The target is a DUF2963 domain-containing protein from Candidatus Phytoplasma solani.

Target sequence: MKKIIKEIIDNNGYKITEESNENNQIIKRTTYNPDGVRIDWIEKYDPQTGNKIKKTYYNNLNSKKIDFIVEYDPQTGNKTKTTKQHQTK

Starting minibinder: SLEAKLEPFKGVMSKEQAESFLERIINRAKRFGHKDLVEKLRAKMSQEELLKYIAKKMIEKGLVPKEPEDEEKITSEALREIFEEILEEQ

Folding the sequences together gives this model.
């Protein structure tokens, strides 16, 4: 199935990408650091409700590492879980 | 040192995560349209020095997040105020 990826430049010149399904419902939004390369966070959405279901915060010092994951109930939009991904000093 | 300024973050997040958080604060300030303030500060100090001052201000203002997502509650005005106060103290 084809996914549509759209690059957006916000009002202050910073890159965001949005991925949508064939029905123009947003399923993923990637917010980049000001350099436009390293990922700051990724948000995932339930296309049926439009609610955020997951936000993954990446480490701003090492963009291959994840700092935190926050999960949400797609029906209510309420936070259900926070997972810290660090065992570093 | 930066490590000493991060001590109040201990128990909330690791040292690496605290540094990452402070870098994200700078990045968010730029996204909120405060790039000129950030540039003025970086003309006067190193990145590490800026992170130390930001950490100090966040502690003073009670803005250290208790949960990772609490950083979303830090407003554009709060960040502008922090950066202006740091600049003023130079």
């Amino acid at each position: 199935m084809k996914k549509i990826i759209k690059e957006i430049i916000d009002n202050n010149g910073y890159k965001i990408t949005e991925e949508s399904n064939e029905n123009n419902q947003i399923i993923k939004r990637t917010t980049y650091n000001p350099d436009g390369v390293r990922i700051d966070w990724i948000e995932k959405y339930d296309p049926q409700t439009g609610n955020k279901i997951k936000k993954t915060y990446y480490n701003n010092l090492n963009s291959k590492k994840i700092d935190f994951i926050v999960e949400y109930d797609p029906q209510t939009g309420n936070k259900t879980k926070t997972t810290k991904q660090h065992q570093t000093k | 040192s930066l490590e000493a300024k991060l001590e109040p973050f201990k128990g909330v997040m690791s040292k690496e995560q605290a540094e990452s958080f402070l870098e994200r604060i700078i990045n968010r300030a730029k996204r909120f349209g405060h790039k000129d303030l950030v540039e003025k500060l970086r003309a006067k100090m190193s990145q590490e020095e800026l992170l130390k001052y930001i950490a100090k201000k966040m502690i003073e203002k009670g803005l250290v997040p208790k949960e990772p997502e609490d950083e979303e509650k830090i407003t554009s005005e709060a960040l502008r105020e922090i950066f202006e106060e740091i600049l003023e103290e130079q």

Every structure and binding effect here is predicted by computer rather than measured in a laboratory.

## Variant 1: F32L

We begin with F32L, in the binder's second helix, and the modelled interaction is essentially unchanged. Phenylalanine only grazes the target's Asn12, as does leucine, so the ring seems to contribute little. We keep the starting design as the running best.

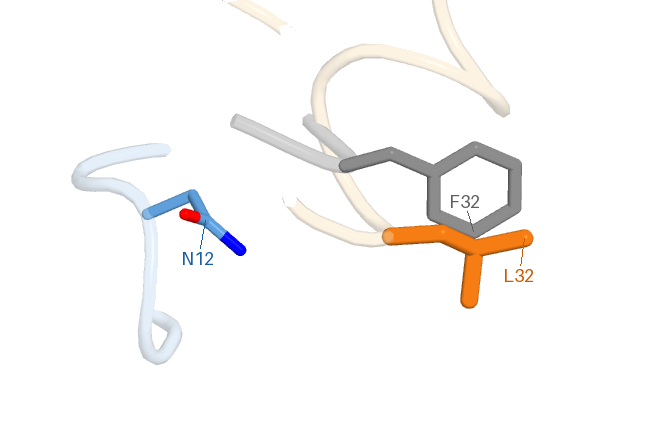
F32L beside the target's Asn12, with the old side chain gray, the new one orange and target residues blue. In every panel, a dashed line is a polar contact in that particular model; the discussion ignores those that don't recur across predictions.

## Variant 2: E69R

Next is E69R, in the fifth helix, which is expected to hurt. The binder's glutamate forms a salt bridge with the target's Lys79. Arginine still touches that lysine, but two positive groups cannot pair, which probably explains the loss. Glu69 stays.

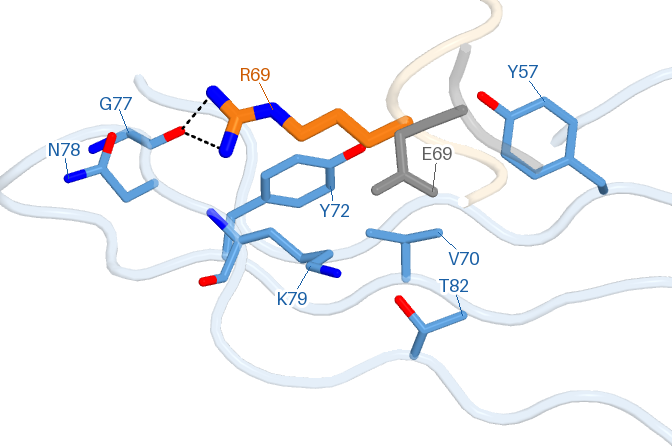
E69R with target residues including Tyr57, Val70 and Lys79.

## Variant 3: E19K and R28E

With E19K and R28E together in the second helix, the modelled interaction gets stronger. Lys19 rests against the target's Leu61, as glutamate did. Arg28 had no stable contact, whereas Glu28 lies against the target's Trp41, though also near the like-charged Asp40.

Elsewhere, the binder's Asn27 gains a hydrogen bond to Asp40, and its Glu71 a salt bridge to the target's Lys55. We cannot credit either change alone, and both enter the running best.

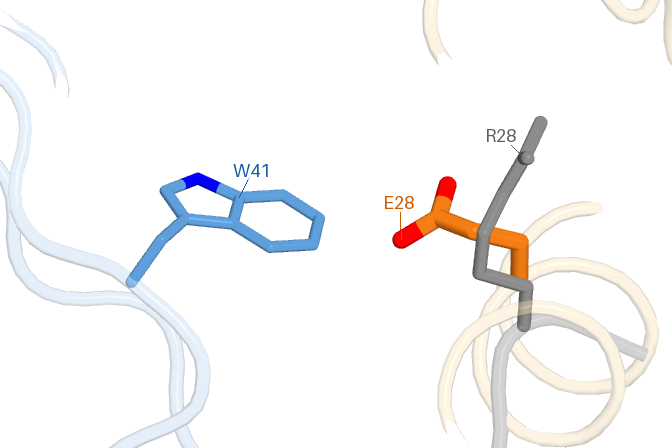
R28E beside the target's Trp41.

## Variant 4: N27R

N27R is expected to give a much weaker binder. In the second helix, Asn27 hydrogen-bonds to the target's Asn33 and Asp40 and sits against Pro34. With arginine, no reliable binding arrangement emerges. A positive charge might look attractive near Asp40, but perhaps only a compact side chain fits. We keep asparagine.

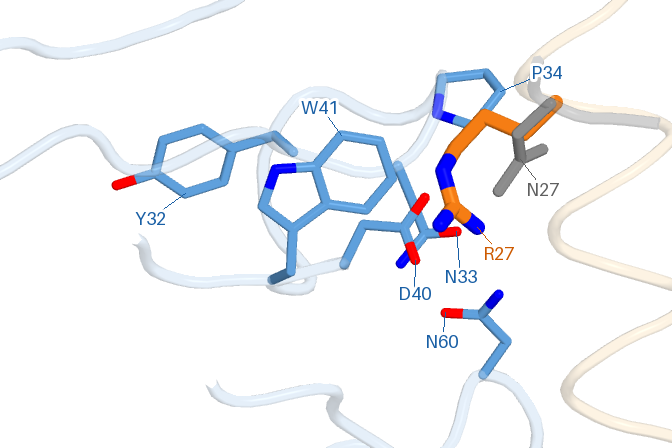
N27R, laid onto the earlier design's pose, near the target's Asn33, Pro34 and Asp40.

## Variant 5: Q17S and I25F

Combine Q17S and I25F, both in the second helix, and the modelled interaction weakens sharply. The binder's Gln17 lies against the target's Asp67 and Phe68, while Ile25 has no lasting target contact. The variant cannot be placed with confidence. Serine may be too short, or phenylalanine may disturb the binder's own packing; we cannot tell which, and keep neither.

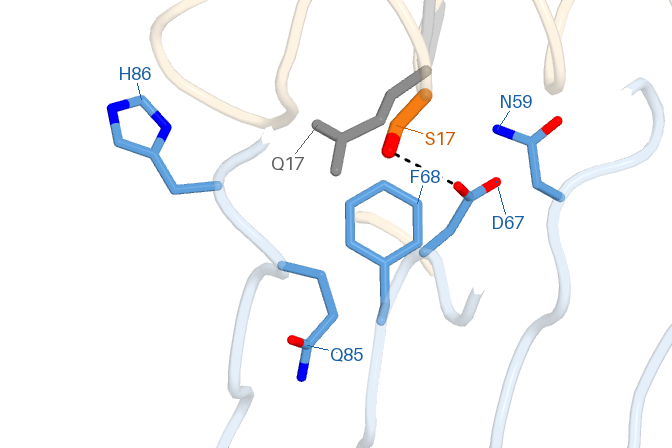
Q17S with target residues including Asp67, Phe68 and Gln85.

## Variant 6: M13T

M13T, in a binder loop, is expected to hurt badly. Methionine lies against the target's Phe68, while the shorter threonine makes no persistent contact, and the binder's Gln17 loses that ring too. A long, flexible, nonpolar side chain seems needed to cover this aromatic surface. Met13 remains.

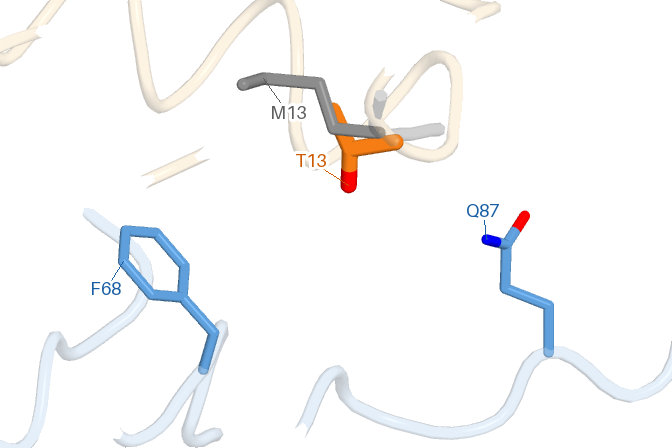
M13T near the target's Phe68 and Gln87.

## Variant 7: E71H

Now E71H, in the fifth helix, and we expect a stronger binder. Glutamate pairs with the target's Lys55 and both touches and hydrogen-bonds to Tyr57. Histidine gives up the salt bridge but keeps both Tyr57 interactions and adds packing against Trp41. Its polar ring plausibly suits these aromatic neighbours. The binder's Glu28 also loses its proximity to Asp40 and Trp41 in this model. This becomes the running best.

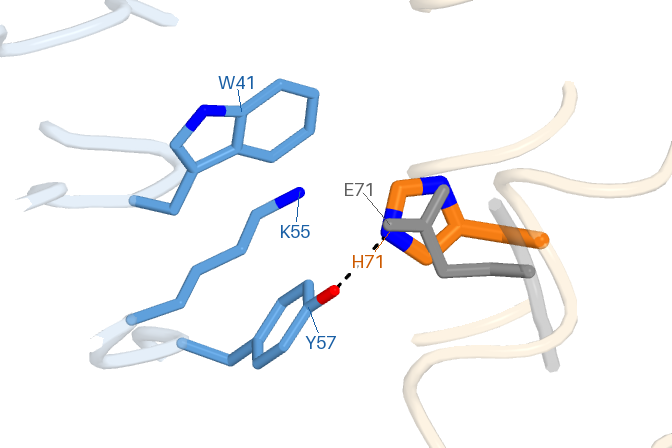
E71H with the target's Trp41, Lys55 and Tyr57.

## Variant 8: Q17M

Under Q17M, the modelled interaction gets weaker. The binder's glutamine touches the target's Asp67 and Phe68, and here also hydrogen-bonds to the backbone of Gln85. Methionine keeps only the Asp67 contact. Similar length is apparently not enough without the amide, so Gln17 stays.

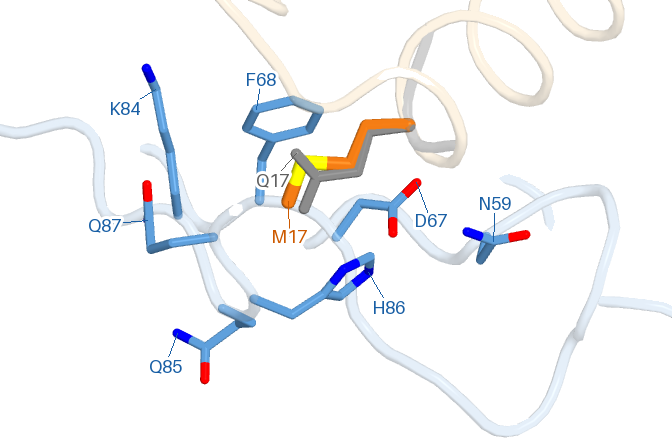
Q17M among target residues including Asp67, Phe68 and Gln85.

## Variant 9: E23V

E23V, in the second helix, is expected to help. Glutamate leans on the target's Leu61, whereas valine sits against neighbouring Asn60, and the binder's Arg31 picks up contact with Trp41. A compact, uncharged side chain may suit this target loop, although the contacts do not settle why. Val23 joins the running best.

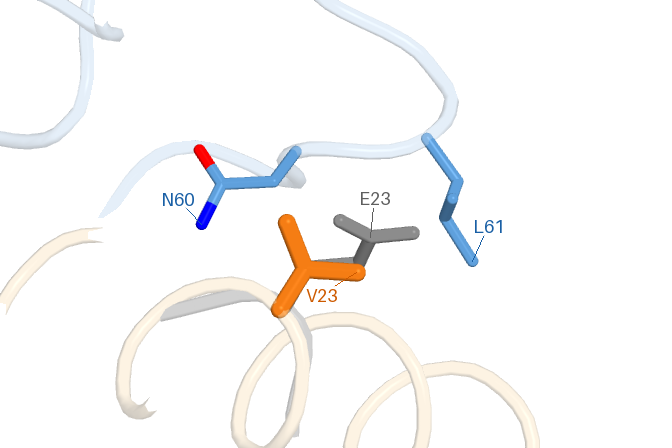
E23V beside the target's Asn60 and Leu61.

## Variant 10: R24Q

With R24Q, we expect a far weaker binder. From the second helix, Arg24 forms a salt bridge with the target's Asp40, lies against Trp41 and Tyr57, and hydrogen-bonds to the Tyr58 backbone. Glutamine retains the aromatic contacts, but offers Asp40 only a hydrogen bond and loses Tyr58. That suggests arginine's charge and reach matter, and we keep it.

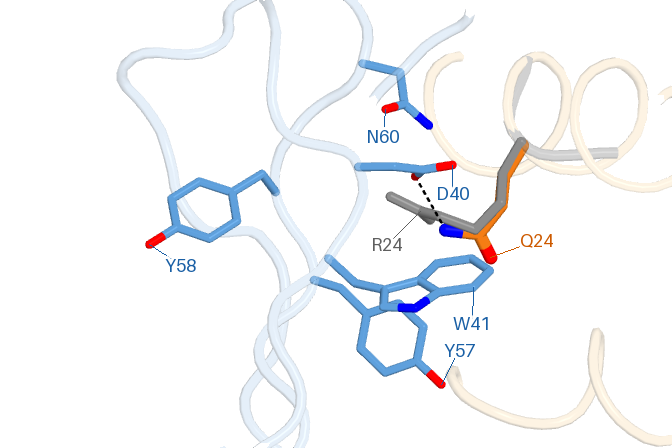
R24Q with target residues including Asp40, Trp41, Tyr57 and Tyr58.

## Variant 11: E67R

E67R, in a binder loop, weakens the modelled interaction. Glutamate makes a salt bridge with the target's Lys79, and arginine puts a positive charge there instead. Attraction presumably turns into repulsion, so Glu67 is retained.

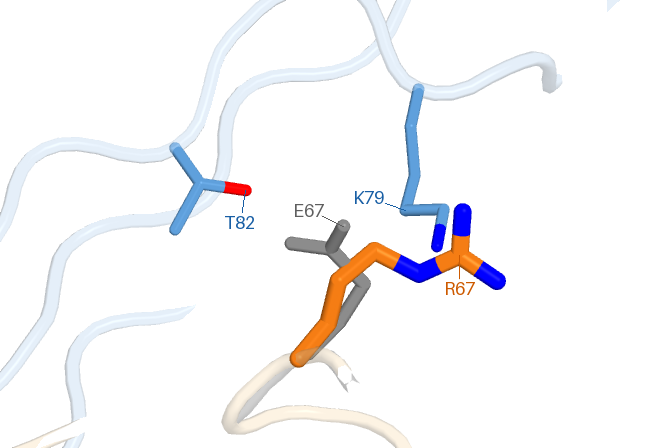
E67R near the target's Lys79 and Thr82.

## Variant 12: G33K and P68Y

Together, G33K and P68Y are expected to hurt considerably. In a binder loop, Gly33 just brushes the target's Asn12, while lysine touches Asn11. In the fifth helix, Pro68 sits against the target's Phe68 and Thr82. Tyrosine keeps Phe68 and trades Thr82 for Tyr57 and a hydrogen bond to Asp67.

These new contacts do not explain the decline. Glycine and proline both have unusual backbone preferences, so either replacement could disturb the binder's shape. Neither is kept.

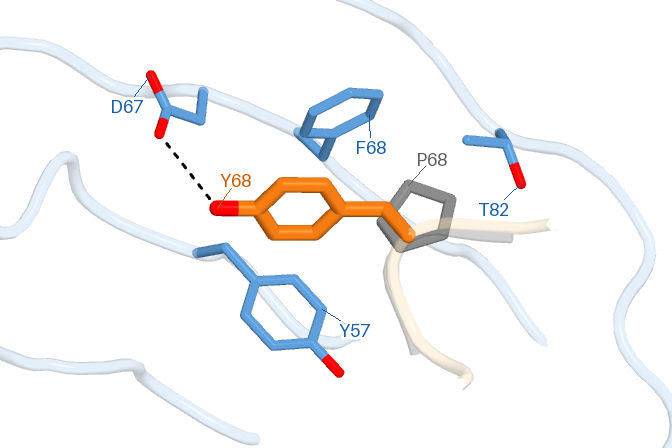
P68Y with the target's Tyr57, Asp67, Phe68 and Thr82.

## Variant 13: R24S

For R24S, the modelled interaction is much weaker. Where the binder's arginine engages the target's Asp40, Trp41, Tyr57 and Tyr58, serine leaves us without a dependable model of the complex. Like glutamine it lacks the charge, and it is shorter still, which probably explains the loss. Arg24 stays.

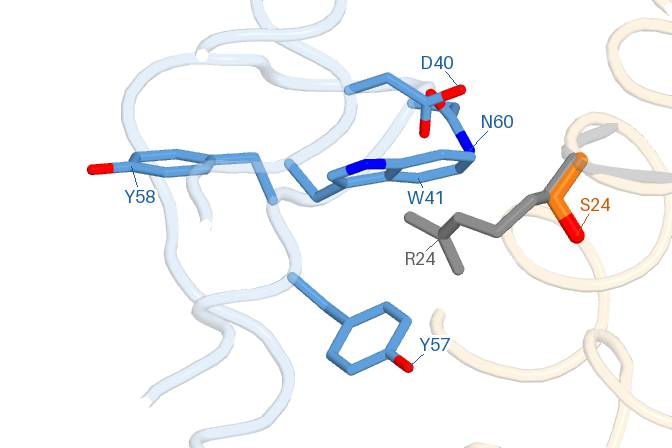
R24S near target residues including Asp40, Trp41 and Tyr57.

## Variant 14: E69K

E69K is expected to make a weaker binder. In the running best, Glu69 lies against the target's Tyr57 and Val70 and pairs with Lys79. Lysine merely touches Lys79. Both positive replacements lose the salt bridge, suggesting this position favors an acid, so we keep glutamate.

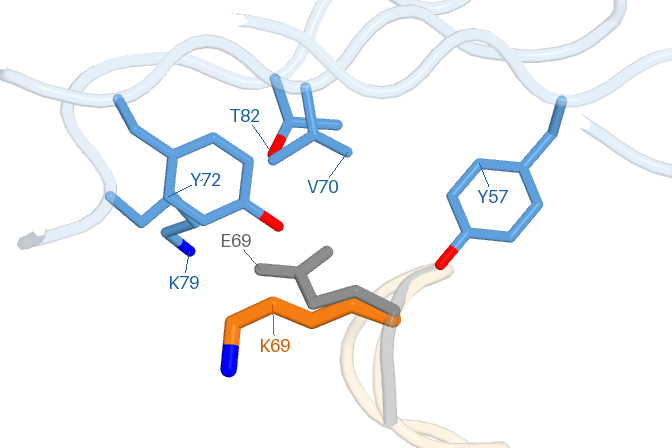
E69K with target residues including Tyr57, Val70 and Lys79.

## Variant 15: Q17Y and E69R

When Q17Y accompanies E69R, the modelled interaction gets far weaker. No trustworthy arrangement is found, so we cannot say what replaces Gln17's contacts with the target's Asp67, Phe68 and Gln85, or Glu69's salt bridge to Lys79. E69R alone was predicted to cost less on an earlier design, hinting that bulky tyrosine adds trouble, though nothing isolates it. Both changes are dropped.

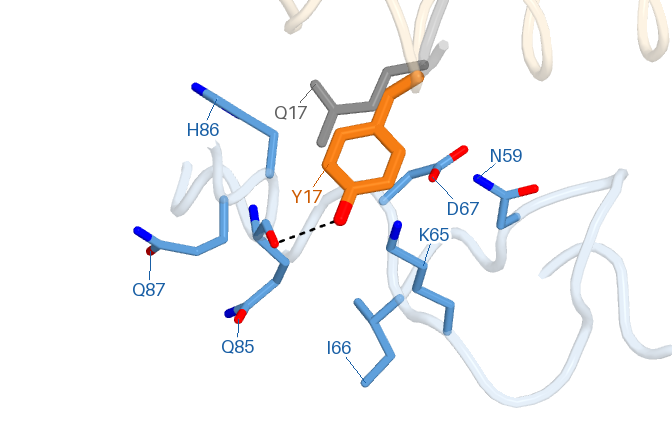
Q17Y among target residues including Asp67, Gln85 and His86.

## Variant 16: R31K

We expect R31K, in the second helix, to hurt. Lysine preserves arginine's salt bridge to the target's Asp40, its packing on Tyr14 and its backbone hydrogen bond to Asn12. It loses the Trp41 contact and a hydrogen bond to the Tyr32 backbone. Arginine's broad, flat tip seems to matter beyond its charge, and Arg31 remains.

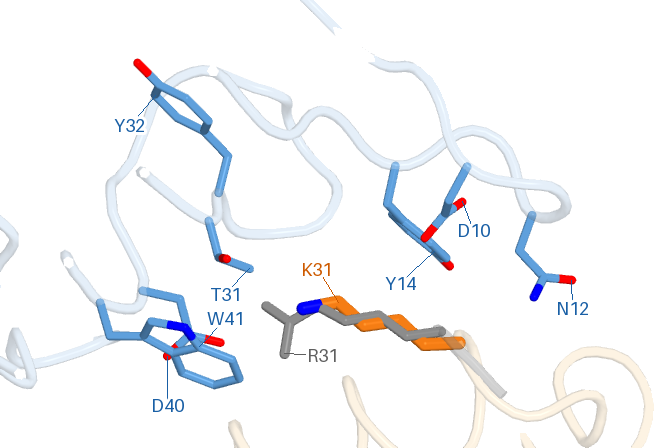
R31K with target residues including Tyr14, Tyr32, Asp40 and Trp41.

## Variant 17: H71T

H71T greatly weakens the modelled interaction. In the running best, His71 lies against the target's Trp41 and Tyr57 and hydrogen-bonds to Lys55 and Tyr57. Threonine holds none of these contacts, probably because it lacks the reach of histidine or the original glutamate. We keep His71.

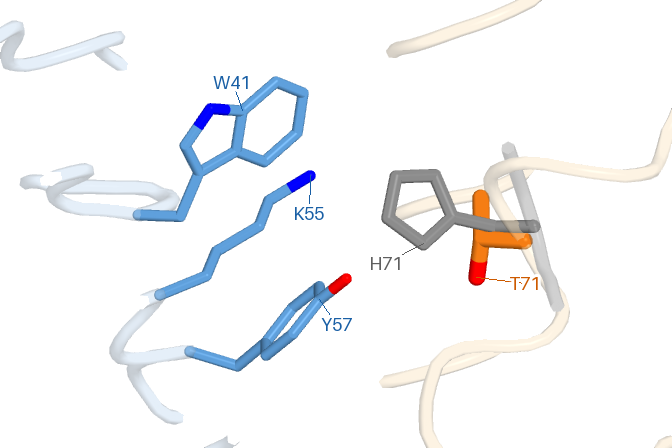
H71T near the target's Trp41, Lys55 and Tyr57.

## What the predictions favor

Our best design overall is variant 9, carrying E19K, E23V, R28E and E71H. Its interface is confidently modelled, and it is expected to bind far more strongly than the starting design.

Final sequence: SLEAKLEPFKGVMSKEQAKSFLVRIINEAKRFGHKDLVEKLRAKMSQEELLKYIAKKMIEKGLVPKEPEDHEKITSEALREIFEEILEEQ

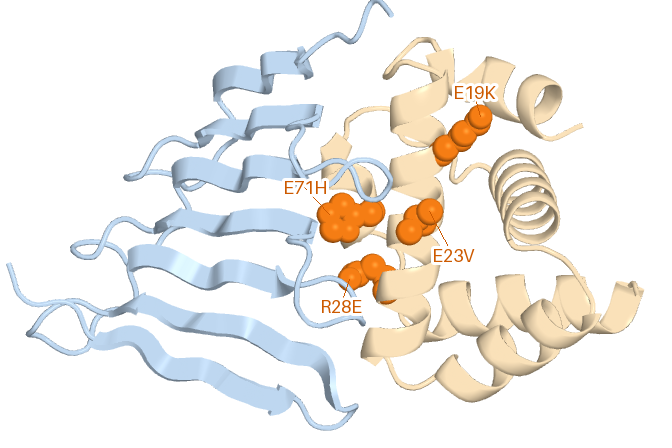
The whole final complex, with the target pale blue, the binder pale orange and side chains that differ from the start as orange spheres.

So what does this target want? Around its Asp40, Trp41 and Tyr57, the predictions favor arginines at binder positions 24 and 31, a compact asparagine at 27 and a histidine ring at 71. Around its Phe68, they favor the binder's nonpolar Met13 and the long amide of Gln17. Its Lys79 calls for acids at binder positions 67 and 69, and its Asn60 loop for valine over glutamate at 23. Lys19 with Glu28, and Gly33 with Pro68, are supported only as pairs.

The predictions argue against positive charges facing the target's Lys79, against shortening binder residues 13, 24 or 71, and against arginine at 27. Even a swap that preserves charge, such as lysine at 31, can give up the packing and hydrogen bonds this surface appears to reward.